# Mutational analysis of a nanobody designed against enamine deaminase RidA

Target, enamine deaminase RidA from Actinomycetes: MTAREPIRTSDAPPPAGSYSQAIRHQGLVWLAGQTPRTSDGARLNDSSFEVQARQALQNTEAVAVAAGTSLQHAVSVTVYLRDPEDRTEFDDLWRDFVTVPYPARAIVQSDLPGFDIEISAVCAIPE

Starting nanobody, numbered sequentially along the chain: QVQLVESGGGLVQAGGSLRLSCAASGRTFSVLLMGWFRQAPGKEREFVAVVGFGGRYIDYAHSVKGRFTISRDNAKNTVYLQMNSLKPEDTAVYYCAVLRNWVDPEKNAYWGQGTQVTVSS

Backbone model:
């Protein structure tokens, strides 16, 4: 039985509570939800949806890379959107981070506190 | 820490071309957002170009659109800037950067040491 390995990188916002940026275990990486915060923790609540989404995706990718993987190797992605009409714009811009085969994905409306998007993912470690 | 090493600068006549390279190393991670900035003597450092990891997000400063092309080779962790139709006003120290933020991108960026580009009239 192998221990769960916490992942930490300064290339993504530090945790804002009692959680790890990611946990690596048995060939999978479980990524914490990422919101539109800069690497030093500043919140982008007043920025456009595109800026917020790109920052959240960048944060997710930075943690995945620190764990030895990337969003290209995601198996499951859940995207929480404050406004469900942003779904089409999200789908367009996220292709800067993934190509086929795409991960399993859910997009869910959520009353996010003051920001437009949060992203949670599970990635596989490439063999 | 991330280490960035620029190369390819030099002296060139107006109308000429140069190709800058920037290799990222130090950590074993792929750099997500890489770009070029430049600083002319007595001026503030200014944005030139940026490319995302997948190569589909690309943006240029207005002054270089159509003349400069940014690209990257993820296998080598290297970003390139092809500079064509160079003008004397392109003379500057060119800095490679790894950007972590989409707002105020120079804040908390990782920077290279810079490479001098001089365009003679």
């Amino acid at each position: 039985m192998t221990a769960r390995e916490p992942i930490r990188t300064s290339d993504a916002p530090p945790p804002a509570g009692s959680y790890s940026q990611a946990i690596r275990h048995q060939g999978l990486v479980w990524l914490a939800g990422q919101t539109p915060r800069t690497s030093d923790g500043a919140r982008l609540n007043d920025s456009s949806f595109e800026v917020q989404a790109r920052q959240a995706l960048q944060n997710t990718e930075a943690v995945a890379v620190a764990a030895g993987t990337s969003l290209q190797h995601a198996v499951s992605v859940t995207v929480y959107l404050r406004d469900p009409e942003d779904r089409t714009e999200f789908d367009d811009l996220w292709r800067d981070f993934v190509t086929v085969p795409y991960p399993a994905r859910a997009i869910v409306q959520s009353d996010l506190p003051g920001f437009d998007i949060e992203i949670s993912a599970v990635c596989a470690i490439p063999e | 820490q991330v280490q960035l090493v620029e190369s390819g600068g030099g002296l060139v006549q107006a109308g000429g071309s140069l190709r800058l390279s920037c290799a990222a190393s130090g950590r074993t991670f792929s750099v997500l957002l890489m770009g070029w900035f430049r600083q002319a003597p007595g001026k503030e450092r200014e944005f030139v170009a940026v490319v995302g990891f997948g190569g589909r997000y690309i943006d240029y400063a207005h002054s270089v659109k159509g003349r400069f092309t940014i690209s990257r080779d993820n296998a080598k962790n290297t970003v390139y800037l092809q500079m064509n139709s160079l003008k004397p006003e392109d003379t500057a120290v060119y800095y490679c950067a790894v950007l972590r933020n989409w707002v105020d991108p120079e804040k908390n960026a990782y920077w290279g040491q810079g490479t001098q580009v001089t365009v003679s009239s």

All structures, gains and losses described here are computational estimates, not measurements.

## 1. R100Y and N101D

Compared with the starting design, the binder carrying R100Y and N101D shows a large loss of predicted affinity. In the original CDR3, R100 forms a salt bridge with target D11 and a hydrogen bond to the S10 backbone, while binder N101 hydrogen-bonds to target S39. The mutant has no reliable pose. Removing a positive charge and adding a negative one may be unfavorable beside these acidic loops.

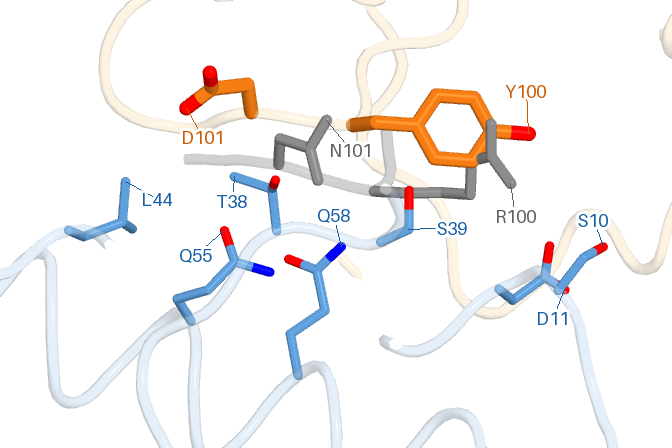
R100Y and N101D near target S10, D11, T38 and S39, with old side chains gray, new ones orange and target residues blue. Dashes in these pictures mark polar contacts in a single prediction; a bond that most other predictions lack is treated as absent in the text.

## 2. G54Y, R56W and R100Y

The predicted affinity conferred by G54Y, R56W and R100Y falls far below that of the running best, still the starting design. In CDR2, G54 and R56 originally engage target D96 through a backbone hydrogen bond and a salt bridge, respectively. The mutant cannot be placed with confidence, possibly because bulky aromatics replace two arginines that pair with target aspartates.

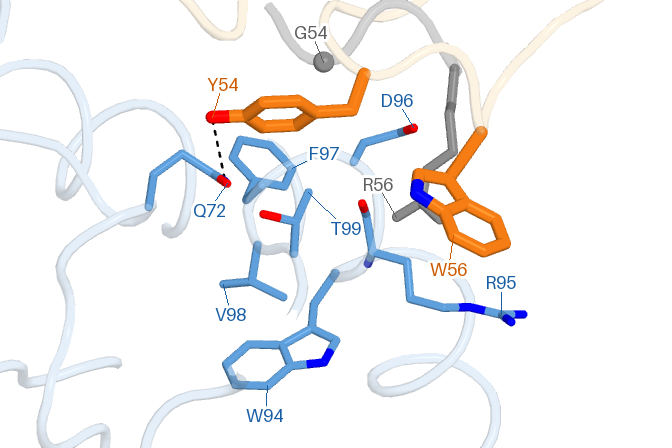
G54Y and R56W near target R95, D96 and F97.

## 3. R56E and N108Y

Together, R56E and N108Y are predicted to weaken binding greatly. No dependable pose emerges. Binder N108, in CDR3, originally only grazes target S39 and D40, whereas binder R56 pairs with target D96. A glutamate could repel that aspartate, although this mutant does not separate the two mutations.

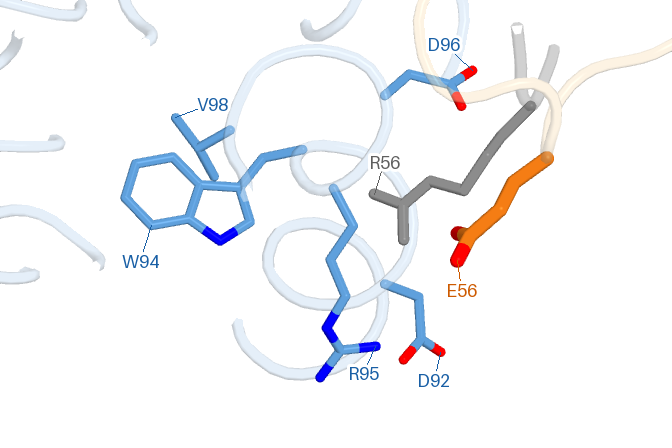
R56E near target D92, R95 and D96.

## 4. L32A and L99N

Relative to the running best, the binder carrying L32A and L99N shows a steep drop in computed affinity. L32, in CDR1, lightly touches target Q58 and A62, and the backbone of L99, in CDR3, hydrogen-bonds to target Q58. The mutant's placement is uncertain, and the original contacts do not explain so large a loss.

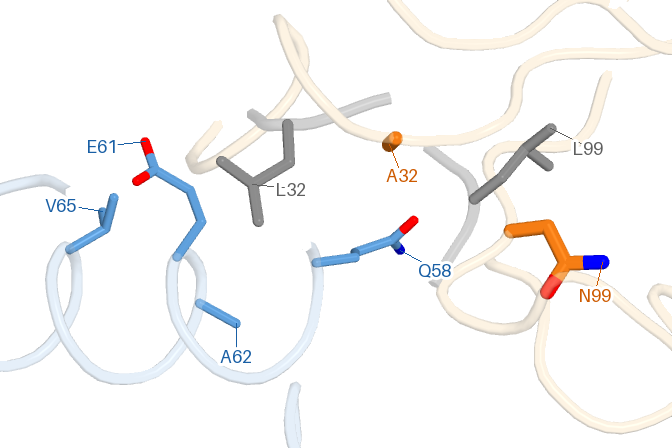
L32A and L99N near target Q58, E61 and A62.

## 5. V31Y

The modelled affinity conferred by V31Y exceeds that of the running best. Valine at this CDR1 position makes no persistent contact, whereas tyrosine hydrogen-bonds to target D11 and rests against helical E61, A62 and V65. Its longer, hydroxyl-tipped side chain appears to bridge loop and helix. Binder F53 also gains packing against target D96 and F97. V31Y is carried forward.

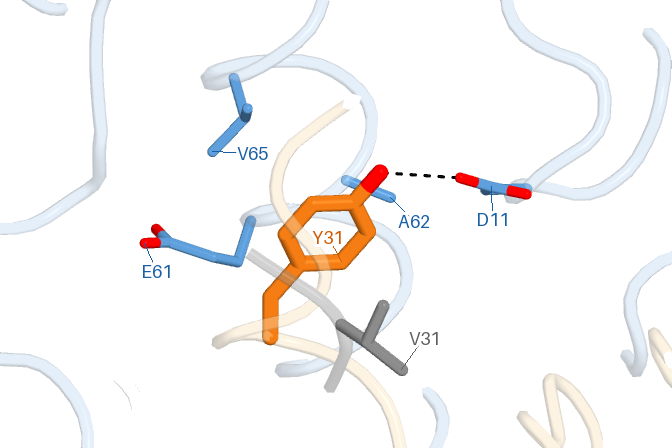
V31Y near target D11, E61, A62 and V65, with the old binder superposed on the new pose.

## 6. N101S

N101S is predicted to weaken binding sharply. Binder N101 lies against target T38 and hydrogen-bonds to both the backbone and side chain of S39. The mutant yields no trustworthy pose, and serine may be too short to preserve those bonds in this setting.

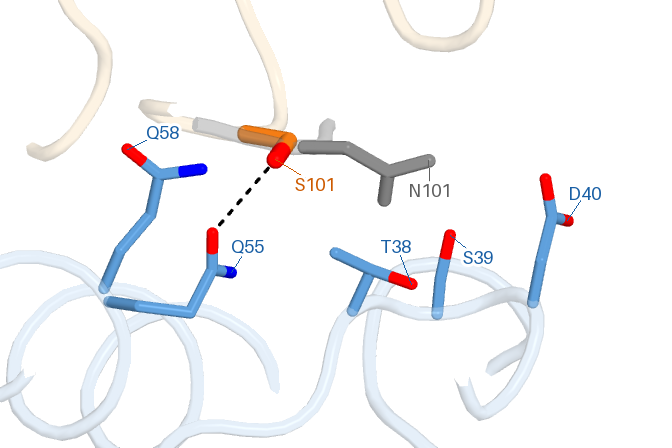
N101S near target T38, S39 and D40.

## 7. R100L and N101S

Against the running best, the binder carrying R100L and N101S shows a large loss of expected affinity. The mutations remove the side chains that bond to target S10, D11 and S39, and the binding geometry is left unresolved. In this background, CDR3 seems to depend on those polar anchors.

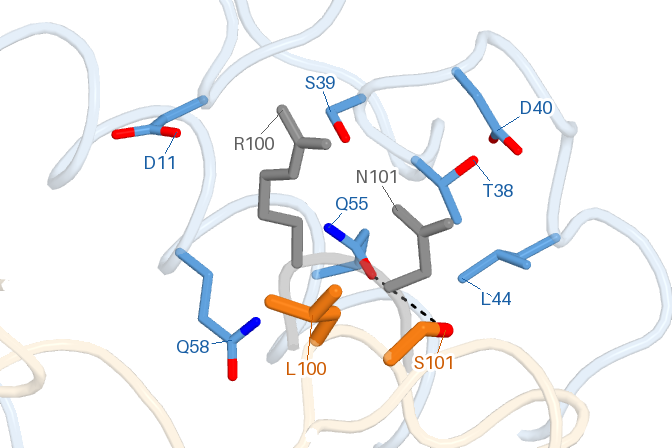
R100L and N101S near target D11, T38 and S39.

## 8. R100L

The predicted affinity conferred by R100L alone trails that of the running best by a wide margin. Leucine cannot reproduce the arginine's salt bridge with target D11 or its hydrogen bond to the S10 backbone, and no reliable complex results. Either mutation of mutant 7 is therefore damaging by itself here.

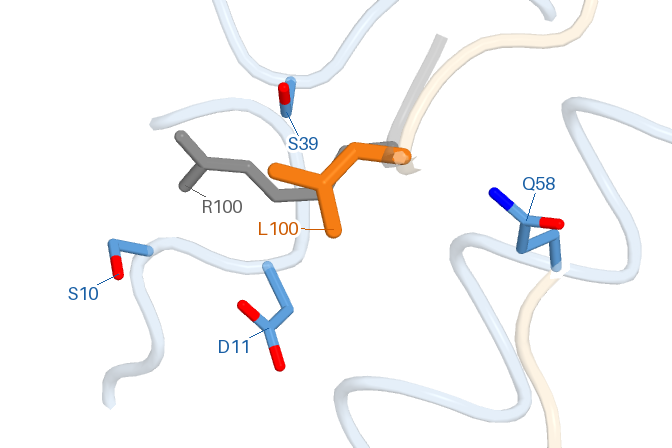
R100L near target S10, D11, S39 and Q58.

## 9. N101S and A109T

The pair N101S and A109T is computed to weaken binding severely. Binder A109, in CDR3, has no lasting contact with the target, and the mutant cannot be positioned confidently. Threonine apparently does not compensate for removing the asparagine that bonds to target S39.

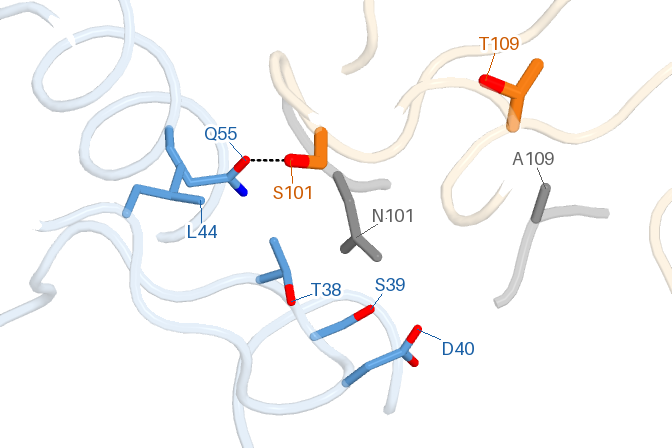
N101S and A109T with target T38, S39 and D40.

## 10. L32A, R100L and N101S

In comparison to the running best, the binder carrying L32A, R100L and N101S shows a gain in predicted affinity. Binder L100 lacks the salt bridge but still lies against target D11 and keeps the backbone hydrogen bonds to Q55 and Q58. Binder S101 retains contact with target T38 without bonding to S39, and binder A32 only brushes target Q58, where leucine packs. In CDR1, R27 moves from target D11 to V65, while binder T28 gains a hydrogen bond to D11.

This design differs from mutant 7 only by L32A, so alanine makes the difference in this context. A smaller residue near target Q58 may let the altered loops settle, although the contacts do not establish this. All three mutations are retained.

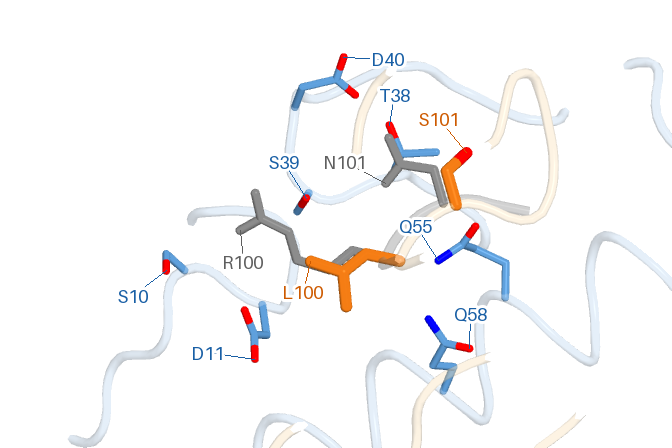
R100L and N101S near target D11, T38, S39, Q55 and Q58.

## 11. T28H and N108Y

The computed affinity conferred by T28H and N108Y surpasses that of the running best. Binder N108, by now hydrogen-bonded to target S39 and D40, gives way to a tyrosine that both bonds to and lies against target T38 and D40. Its ring may cover this loop more fully. Binder H28 loses threonine's bond to target D11 and only skims V65, but binder R27 regains its D11 salt bridge. Both mutations are kept, with their separate contributions unknown.

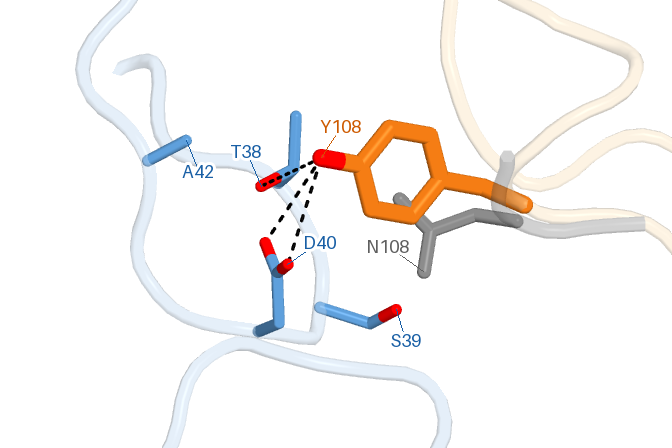
N108Y near target T38, S39, D40 and A42.

## 12. Y31M and F53R

Y31M with F53R is predicted to weaken binding greatly. Binder M31 keeps none of the tyrosine's contacts with target D11 and the helix. R53, in CDR2, gains a salt bridge with target E61 and contacts with D96 and F97, but binder R27 and R56 lose their salt bridges. The new contacts seem insufficient to offset these losses, and neither mutation is kept.

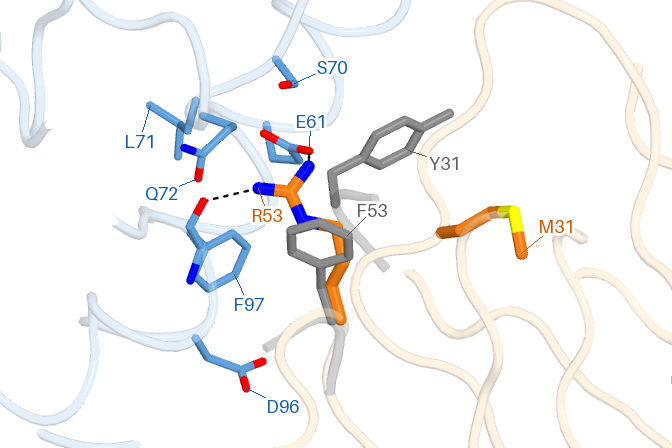
Y31M and F53R with target E61, D96 and F97, the old binder superposed on the new pose.

## 13. R27H, F53Y and S101T

Relative to the running best, the binder carrying R27H, F53Y and S101T shows a large loss of modelled affinity. Binder T101 gains a hydrogen bond to target Q55, and the backbone of binder Y53 gains one to target D96. However, binder H27 offers target D11 a hydrogen bond in place of a salt bridge, and binder R56 loses its salt bridge with target D96. Neutral bonds may substitute poorly for these charge pairs.

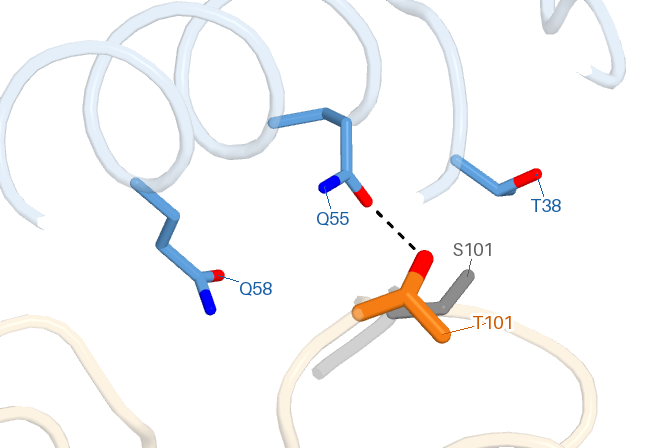
S101T near target T38, Q55 and Q58.

## 14. F53A

The expected affinity conferred by F53A exceeds that of the running best. Binder F53 makes only glancing contact with target D96, whereas A53 sits against target F97. A small side chain may fit this helix end more easily, and the binder's R56 salt bridge survives, unlike in the mutants containing arginine or tyrosine here. F53A is carried forward, although binder S30 loses its bond to target E61 and binder Y31 its contacts with target Q58.

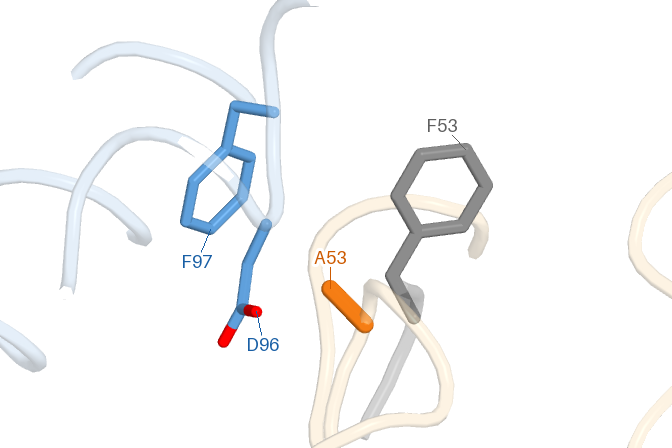
F53A near target D96 and F97.

## 15. A32Y and Y108N

The combination of A32Y and Y108N is predicted to weaken binding sharply. Binder Y32 hydrogen-bonds to target D11 and presses against Q58, but binder N108 keeps none of the tyrosine's contacts with target T38 and D40. Binder R27 and L100 also lose their packing against target D11, and binder L99 its backbone bond to target Q58. Crowding at position 32, loss of the ring at 108, or both may be responsible.

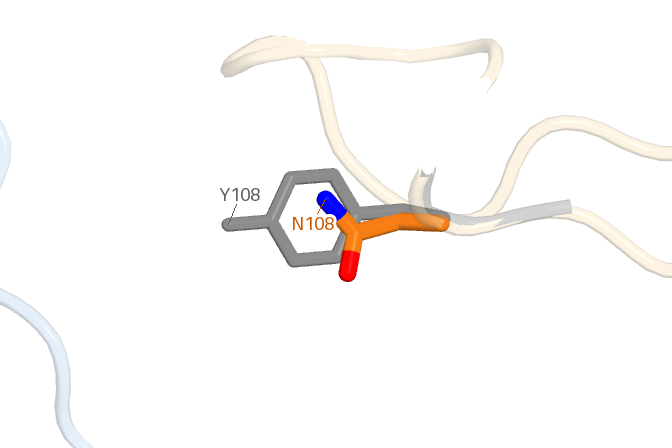
Y108N, with the old binder superposed on the new pose and no target residue near enough to draw.

## Best design and target preferences

Mutant 14 is the best overall and is predicted to bind far better than the starting design. It carries T28H, V31Y, L32A, F53A, R100L, N101S and N108Y.

Final sequence: QVQLVESGGGLVQAGGSLRLSCAASGRHFSYALMGWFRQAPGKEREFVAVVGAGGRYIDYAHSVKGRFTISRDNAKNTVYLQMNSLKPEDTAVYYCAVLLSWVDPEKYAYWGQGTQVTVSS

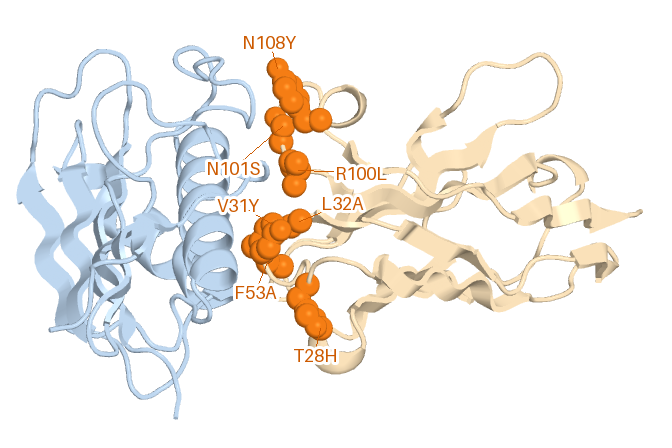
The final complex, with the target pale blue, the binder pale orange and the mutated side chains as orange spheres.

The predictions favor a binder that surrounds target D11 with a positive charge at position 27, tyrosines at 31 and 110, and leucine at 100. Binder Y31 also covers the target helix at E61, A62 and V65. The CDR3 backbone at 99, 100 and 102 bonds to target Q55 and Q58, while binder Y108 engages target T38 and D40. Binder Y57, W102 and V103, none of them varied, supply aromatic or aliphatic packing around target R54, Q55 and L44. In CDR2, the models favor a small residue at 53 against target F97 and arginine at 56 facing target D92 and D96.

The predictions support R100L and N101S only in combination with alanine at binder position 32. On the weaker evidence of combined mutations, they argue against acidic residues at binder positions 56 and 101, an aromatic ring at 32 or 100, and replacement of binder R27, Y31 or Y108.